# Reshaping a minibinder's interface with spore coat protein Z

The binder covers a surface of strands and loops on spore coat protein Z from Chengkuizengella. Nonpolar isoleucine, methionine and proline side chains lie there among threonines, acidic residues and exposed backbone groups, so a partner meets both greasy patches and places to form hydrogen bonds.

Target sequence: MGHFDRSICNCCVCPMQCVLKQLMEQQITIDFLRTTFGQITIPFTINRIEDFIVFTDQGNIAICQIVALGSIMDAEIKLKPIRKDFTGECVCCEDPMTNLLNSMKKEKISIPSSTITEATIEEVGEGIVLLRDLMTNTGAEFVIGIASTCQLDIVAPPI

Starting minibinder, 63 residues: SHLQNLVDYFERQAEEVIRNGGPRKAQVLKFGLRLAEVARKRGDEESAAFVLRVRERVRASPN

Computed backbone of the complex, before any changes:
């Protein structure tokens, strides 16, 4: 299992906050979560989001620490379009992984560091990949998943 | 198991709504419906039936 790089780009944090707000507005329970360290109790419900912190009924989460999350509940998620032309911090981390995953839309992948053995890439946006029909190494299944393209360390073929 | 963790969470949330009301009744009903579908898909008809019975108590509650 890979260790999360503490020098992550701020860019992916804003896209993740946007997705989390959409999940909160649709009353989605989060029942899969991978962070850079530690785990909070799942499942949980999002109570509010302020200044890049998610407040839940099971504890509070710094959004910058979220690698991947998912739910047995479906949701309609709108992603910001991938930036085509930019400079700065996002170029060194967010862009390479985002572009790689975008080249693999509709394909099945695994994300071993997040215990995901199979998921379909449904859509890729700025700093975010939307995953469909996730399966984990324990056999748990989720309808949707959201992962930060800044935080993913390994993308591999399905296991 | 993950399914059992979800059922336990749902039951706790449902009982809180039944006892005290609150802003989460709609969310709990929505989560319960989906959870029953998940349980049924996995062949756990006992959990599916249990979840639906608890969900009905939430739906029927005066809160």
């Amino acid at each position: 299992m890979g260790h999360f790089d503490r020098s992550i780009c701020n860019c992916c944090v804003c896209p993740m906050q946007c997705v989390l707000k959409q999940l909160m507005e649709q009353q989605i329970t989060i029942d899969f979560l991978r962070t850079t360290f530690g785990q909070i109790t799942i499942p949980f419900t999002i109570n509010r989001i302020e200044d890049f912190i998610v407040f839940t009924d099971q504890g509070n989460i710094a959004i910058c620490q979220i690698v991947a999350l998912g739910s047995i509940m479906d949701a309609e998620i709108k992603l910001k379009p991938i930036r085509k032309d930019f400079t700065g911090e996002c170029v060194c981390c967010e862009d390479p992984m985002t572009n790689l995953l975008n080249s693999m839309k509709k394909e099945k992948i695994s994300i071993p560091s997040s215990t995901i053995t199979e998921a379909t890439i449904e859509e890729v946006g700025e700093g975010i990949v939307l995953l469909r029909d996730l399966m984990t190494n324990t056999g748990a299944e989720f309808v949707i998943g959201i992962a930060s393209t800044c935080q993913l360390d390994i993308v591999a073929p399905p296991i | 198991s993950h399914l059992q963790n979800l059922v336990d969470y749902f039951e706790r949330q449902a009982e809180e709504v039944i006892r005290n009301g609150g802003p989460r009744k709609a969310q709990v009903l929505k989560f319960g419906l989906r959870l029953a579908e998940v349980a049924r898909k996995r062949g756990d008809e006992e959990s599916a039936a249990f979840v639906l019975r608890v969900r009905e108590r939430v739906r029927a509650s005066p809160n």

All structures and binding outcomes here are computed predictions, and none has been tested by experiment.

Two binder helices face the target. On helix 1, L6 rests against target D31, P43 and I72, while Y9 reaches target T45 and D57. On helix 2, F31 and R34 cover target I72 and M73, and K41 forms a salt bridge with target E141. Each design below alters the working design, meaning the best one so far, and is compared with it.

## Design 1

When L to R at position 6 is introduced into the working design, predicted binding declines sharply. The binder's leucine sits against target D31, P43 and I72, and with arginine there is no reliable bound arrangement. Although arginine could in principle pair with the aspartate, burying its charge beside proline and isoleucine probably costs too much. L6 stays.

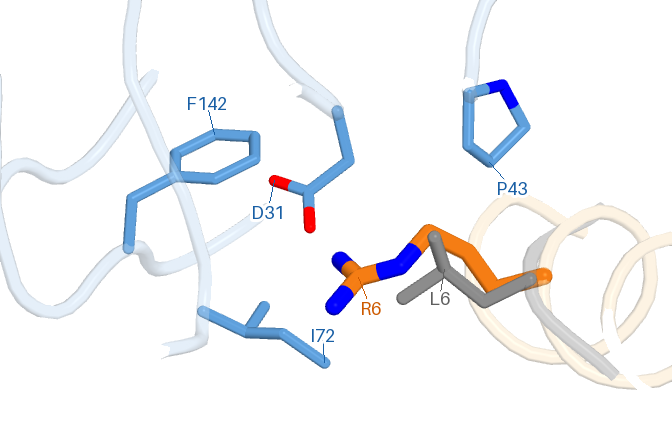
L to R at position 6, overlaid on the earlier pose, with the old side chain gray, the new one orange and target D31, P43, I72 and F142 blue. Throughout, dashed lines are the polar contacts of just the one model drawn; the discussion ignores those that don't recur across predictions.

## Design 2

With F to I at position 31, predicted engagement of the target wanes. Phenylalanine lies across target T29, I72 and M73, whereas isoleucine only grazes T29, T45 and M73. Binder Q13 and K30 also lose hydrogen bonds to the target. The shorter, branched side chain seems unable to span this patch, and F31 is kept.

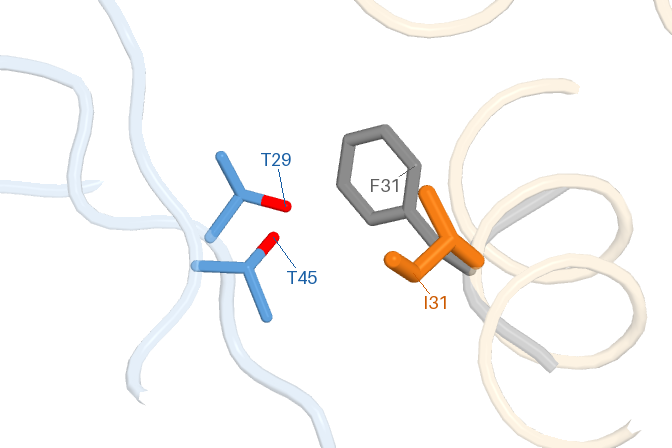
F to I at position 31, with target T29 and T45.

## Design 3

Checked in silico, Q to T at position 27 with L to P at position 35 looks like a major downgrade. Binder Q27 hydrogen-bonds to target T29 and T45, while binder L35 only brushes target I72. The variant cannot be placed with confidence. Threonine may be too short for those bonds, and proline may distort helix 2, but their effects cannot be separated. Both are dropped.

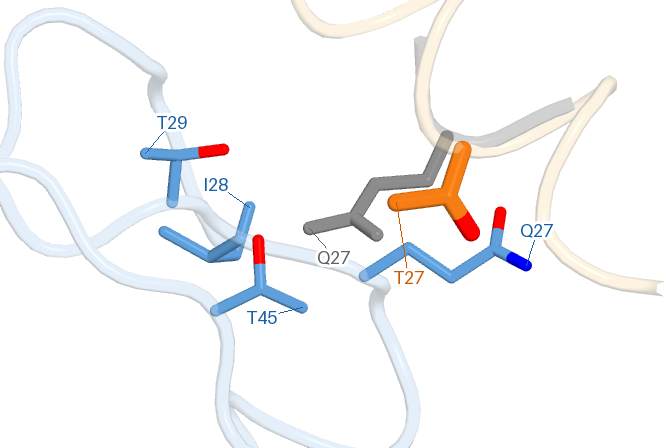
Q to T at position 27, overlaid near target Q27, T29 and T45.

## Design 4

If Y to Q at position 9 is engineered into this binder, the target is expected to find it a far looser partner. Tyrosine nestles against target P43, F44 and D57, hydrogen-bonding to D57 and to the side chain and backbone of T45. Glutamine yields no convincing complex, suggesting that polarity cannot replace the ring and its reach. Y9 remains.

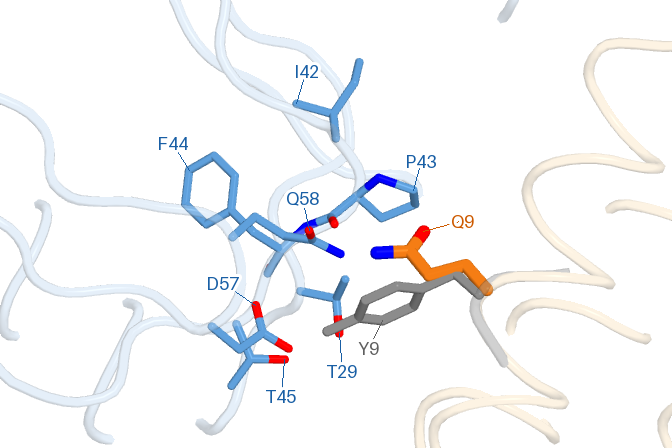
Y to Q at position 9, overlaid near target P43, F44, T45 and D57.

## Design 5

Per the model, binding after R to E at position 12 and K to H at position 30 moves steeply downward. Binder R12 hardly reaches target Q58, while binder K30 bonds to the backbone of target Q26 and leans on M73. No dependable pose emerges. The charge reversal near an acidic surface, the loss of lysine's length, or both could be responsible. Neither substitution is kept.

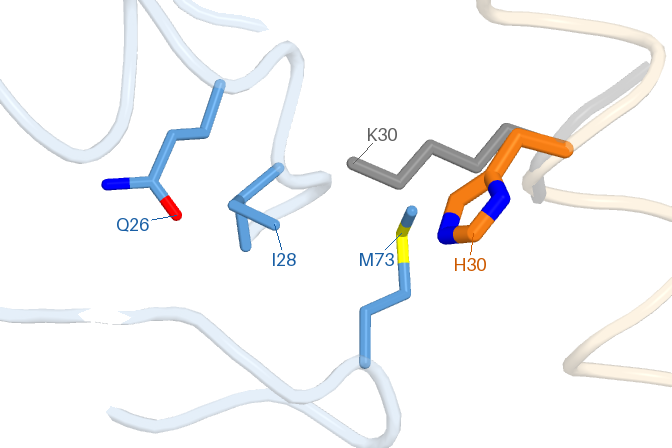
K to H at position 30, overlaid near target Q26, I28 and M73.

## Design 6

When Y to R at position 9 enters the working design, modelled binding falls greatly. Tyrosine's contacts around target P43, T45 and D57 give way to an uncertain placement of the whole binder. Arginine offers length and a charge opposite to the aspartate's, but apparently cannot mimic a rigid ring tipped with a hydroxyl. Tyrosine is retained.

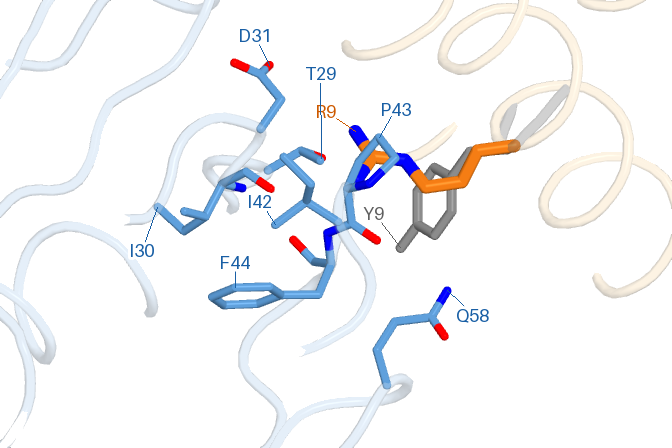
Y to R at position 9, overlaid near target T29, D31, P43 and F44.

## Design 7

Predicted engagement by the variant with Q to N at position 27 weakens drastically. The binder's glutamine touches target Q27 and bonds to target T29 and T45, but asparagine gives no trustworthy pose. It carries the same amide on a chain one carbon shorter, so lost reach is a plausible cause, as is its lower preference for helices. Glutamine stays.

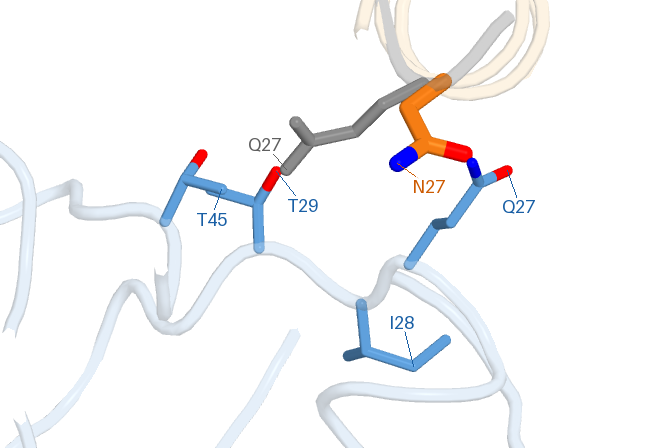
Q to N at position 27, overlaid near target Q27, T29 and T45.

## Design 8

In silico, F to N at position 31 with R to M at position 34 looks like a severe downgrade. Both original residues cover target I72 and M73, and the arginine also bonds to the I72 backbone. The variant has no clear docking position. Asparagine offers less surface and methionine's side chain cannot donate that bond, so either could contribute. The pair is discarded.

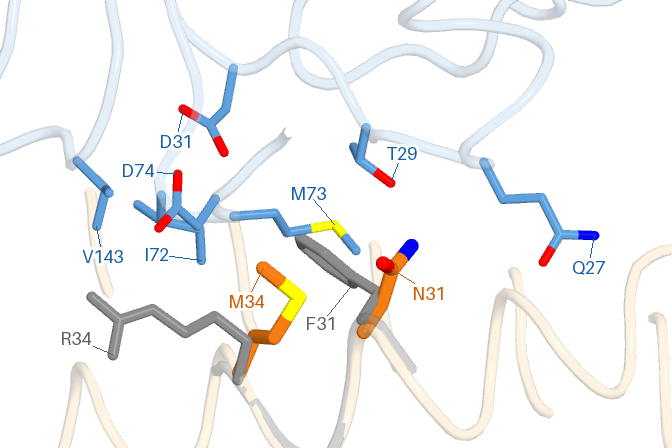
F to N at position 31 and R to M at position 34, overlaid near target T29, I72 and M73.

## Design 9

With R to L at position 34 built in, the binder is predicted to be a much looser partner. No credible complex replaces the one in which arginine lies along target I72 and M73. Leucine might seem suited to these nonpolar neighbours, but arginine probably serves twice over, packing with its stem and bonding to backbone with its tip. R34 is kept.

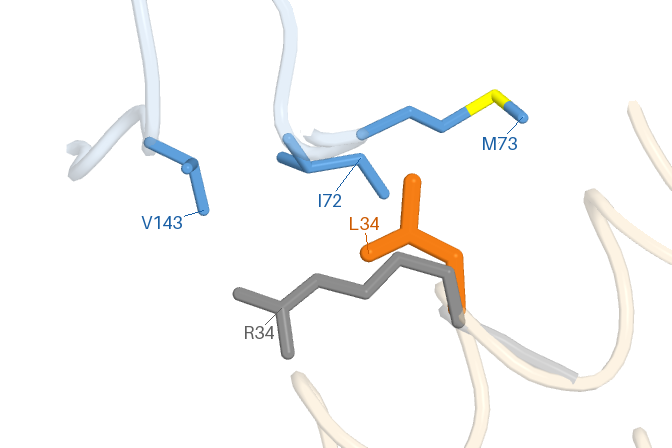
R to L at position 34, overlaid near target I72, M73 and V143.

## Design 10

Modelled binding after L to M at position 6 moves upward. Methionine touches the same target residues as leucine: D31, P43 and I72. Nearby, binder N5 gains a hydrogen bond to target T41 and contact with I42, and binder Y9 meets target Q58, although binder K30 loses its backbone bond. A flexible, unbranched side chain may let helix 1 settle more comfortably. M6 joins the working design.

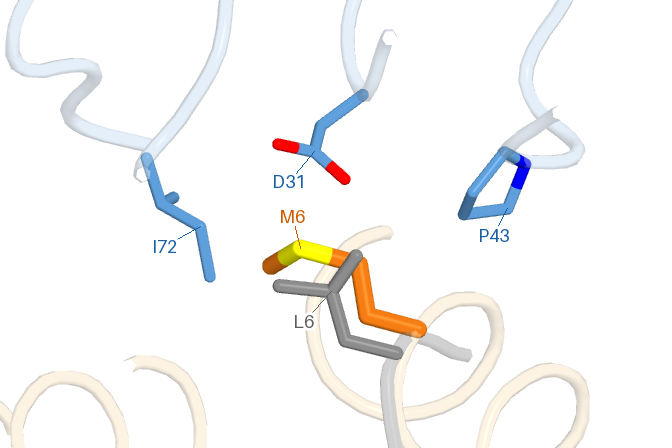
L to M at position 6, with target D31, P43 and I72.

## Design 11

When Y to H at position 9 is introduced, predicted binding drops steeply. Tyrosine now lies against target P43, F44, D57 and Q58, while histidine leaves the pose unresolved. Histidine is aromatic and can form hydrogen bonds, but is probably too short to reach target T45 and D57 as the tyrosine hydroxyl does. Y9 stays.

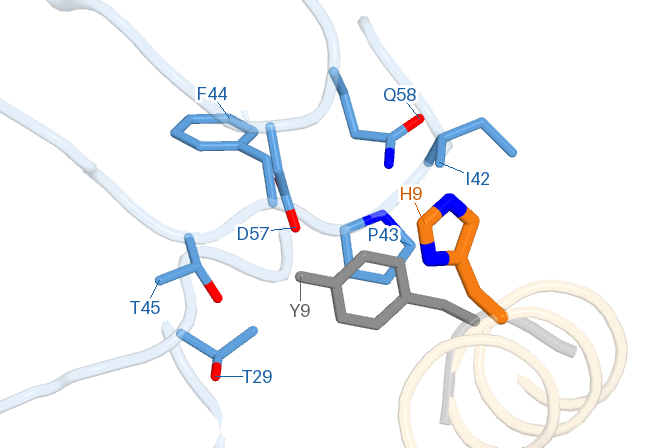
Y to H at position 9, overlaid near target P43, T45, D57 and Q58.

## Design 12

With R to K at position 42, computed engagement of the target intensifies. On helix 2, arginine merely skims target T138, G139 and A140, whereas lysine hydrogen-bonds to the G139 backbone. The charge is unchanged, so the gain may come from that bond or from removing a bulky group that fits this edge poorly. K42 is carried forward.

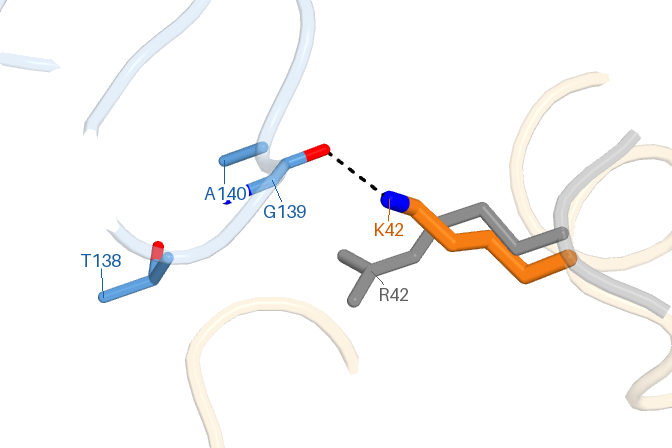
R to K at position 42, with target T138, G139 and A140.

## Design 13

Checked computationally, N to D at position 5 with M to I at position 6 looks like a large downgrade. Aspartate loses asparagine's hydrogen bond to target T41 and scarcely meets P43. Isoleucine keeps target P43 and I72 but loses D31. The new charge or the branching close to the helix backbone could each be at fault. Neither substitution is adopted.

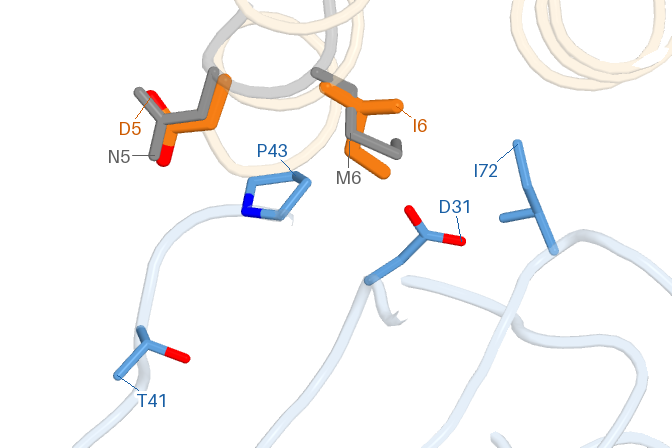
N to D at position 5 and M to I at position 6, with target D31, T41, P43 and I72.

## Design 14

If N to Y at position 5 is engineered in, the target is expected to find the binder a looser partner. Tyrosine rests on target I42 and P43 but gives up the hydrogen bond to T41. The added nonpolar contact apparently does not repay the loss of a well-placed polar one, so N5 remains.

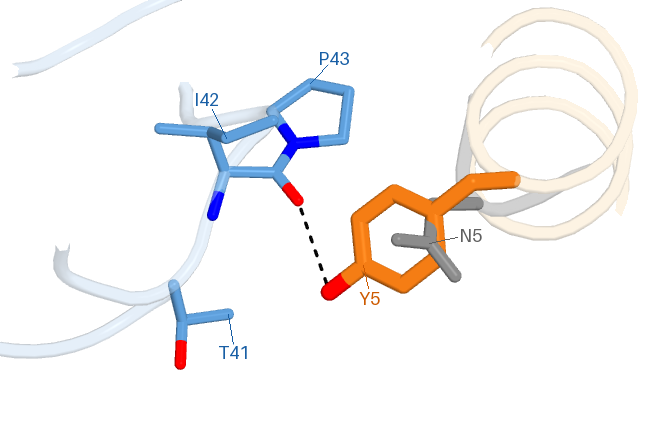
N to Y at position 5, with target T41, I42 and P43.

## Design 15

Per the model, binding after Y to H at position 9, now alongside binder K42, moves far downward. Again no reliable pose replaces tyrosine's network around target T45 and D57. The gain on helix 2 does not appear to make up for a smaller ring on helix 1. The working design is unchanged.

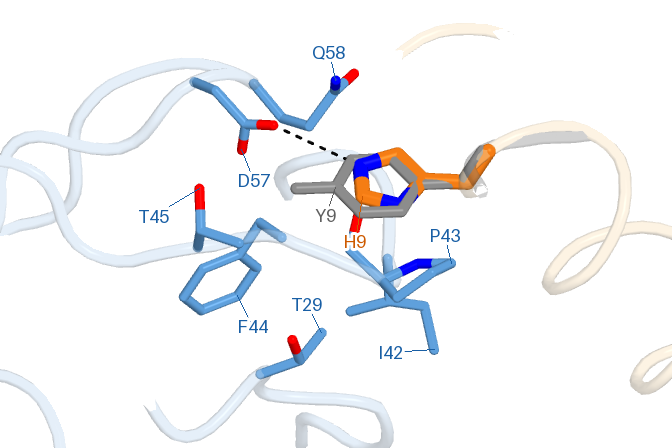
Y to H at position 9, with target P43, F44, T45 and D57.

## Design 16

When H to E at position 2 and F to R at position 31 are introduced together, predicted binding improves. Histidine bonds to the backbone of target D31 and touches A140 and F142; glutamate instead bonds to target T138 and lies against T41, T138 and A140. Arginine preserves phenylalanine's contacts with target T29, I72 and M73 and adds a salt bridge to target D31.

Binder Y9 also gains contact with target T29, and binder Q13 shifts its hydrogen bond from target D57 to T29. Adding charge pairing without sacrificing packing is an attractive explanation, but neither substitution can be credited alone. Both enter the working design.

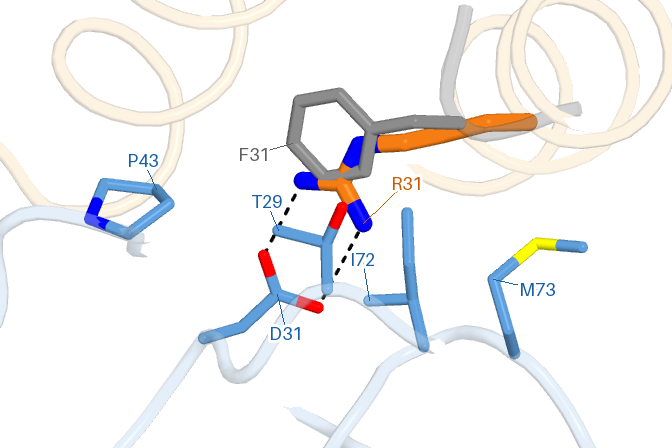
F to R at position 31, with target T29, D31, I72 and M73.

## Design 17

With K to N at position 42, predicted engagement persists about unchanged. Asparagine loses the bond to target G139 and makes no lasting contact, while binder N5 gains a bond to the backbone of target T41. Either this compensates, or lysine's earlier advantage owes more to the removal of arginine than to its own bond. K42 stays.

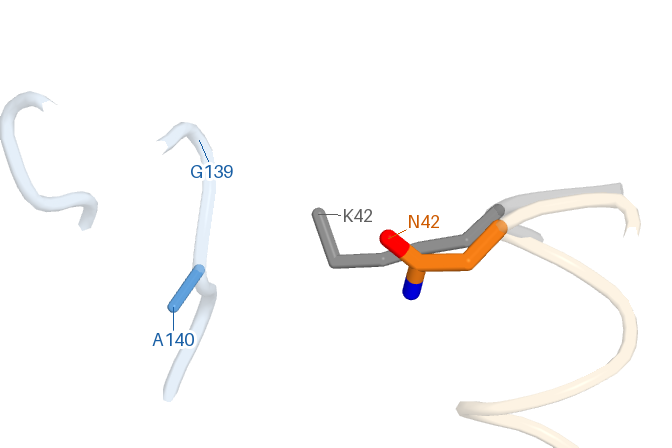
K to N at position 42, with target G139 and A140.

## Design 18

Checked in silico, E to Q at position 2 looks like a wash. Glutamine keeps contact with target T41 and trades the bond to T138 for one to the D31 backbone. Binder N5 gains a backbone bond to target T41, while binder M6 loses touch with target I72. A negative charge thus seems dispensable here, though E2 is retained.

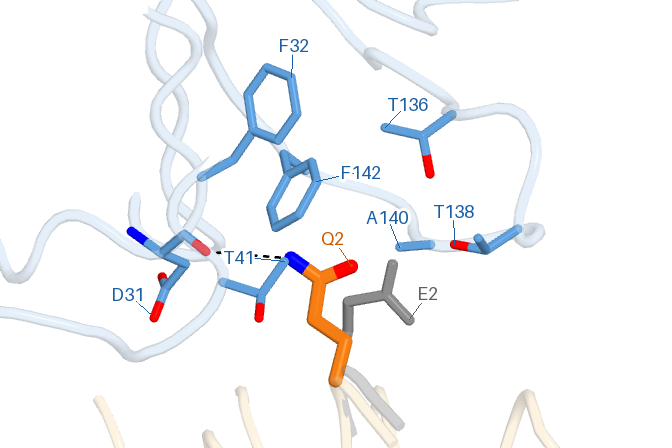
E to Q at position 2, with target D31, T41, T138 and A140.

## Design 19

With R to H at position 31 built in, the binder is predicted to be an essentially unchanged partner. Histidine still covers target T29, I72 and M73, and a hydrogen bond to target D31 replaces the salt bridge. Binder Q27 gains a bond to target T29 as binder Y9 and Q13 lose their contacts there. Packing combined with a polar link seems to serve about as well in either form. R31 stays.

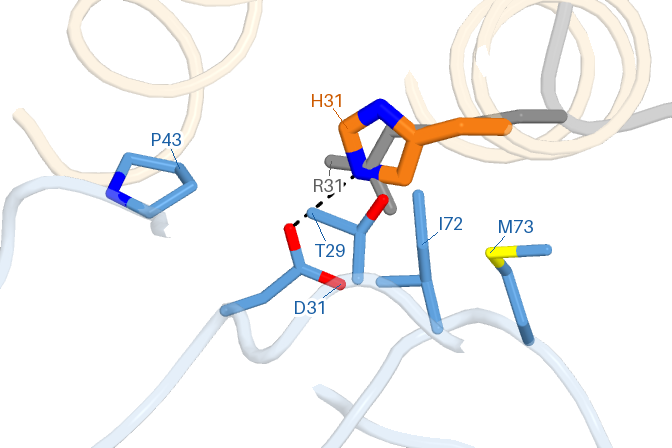
R to H at position 31, with target T29, D31, I72 and M73.

## What this target wants from a binder

Design 16 is the best overall, with a confidently modelled interface and far better predicted binding than the start. It carries H to E at position 2, L to M at position 6, F to R at position 31 and R to K at position 42.

Final sequence: SELQNMVDYFERQAEEVIRNGGPRKAQVLKRGLRLAEVARKKGDEESAAFVLRVRERVRASPN

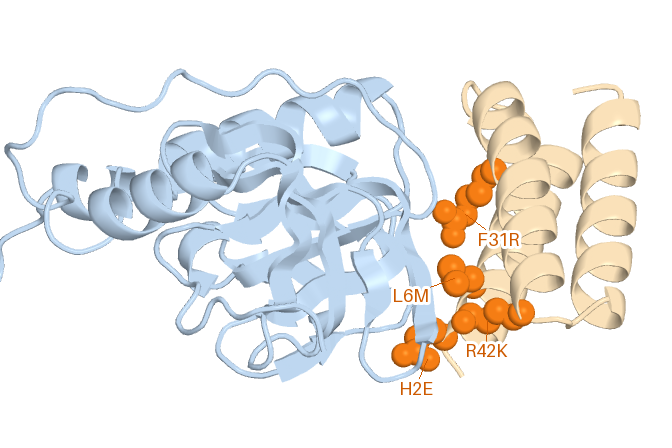
The final complex, with the target pale blue, the binder pale orange and side chains that differ from the start as orange spheres.

On helix 1, the predictions favor tyrosine at position 9, bridging target P43, F44, T45 and D57, and a flexible nonpolar methionine at position 6. Position 5 does best with asparagine bonded to target T41, while position 2 accepts glutamate or glutamine.

On helix 2, they favor glutamine at position 27 and arginine at position 34. Position 31 suits a side chain that covers target T29, I72 and M73 while offering a polar group to D31, as arginine and histidine do. At position 42, lysine is preferred to arginine, and asparagine does about as well as lysine.

The predictions argue against replacing binder Y9, putting arginine at position 6 or tyrosine at position 5, shortening the side chains at positions 27 and 34, and using isoleucine at position 31. Across this surface, they favor side chains with the shape and reach to meet their partners, which chemical similarity alone does not guarantee.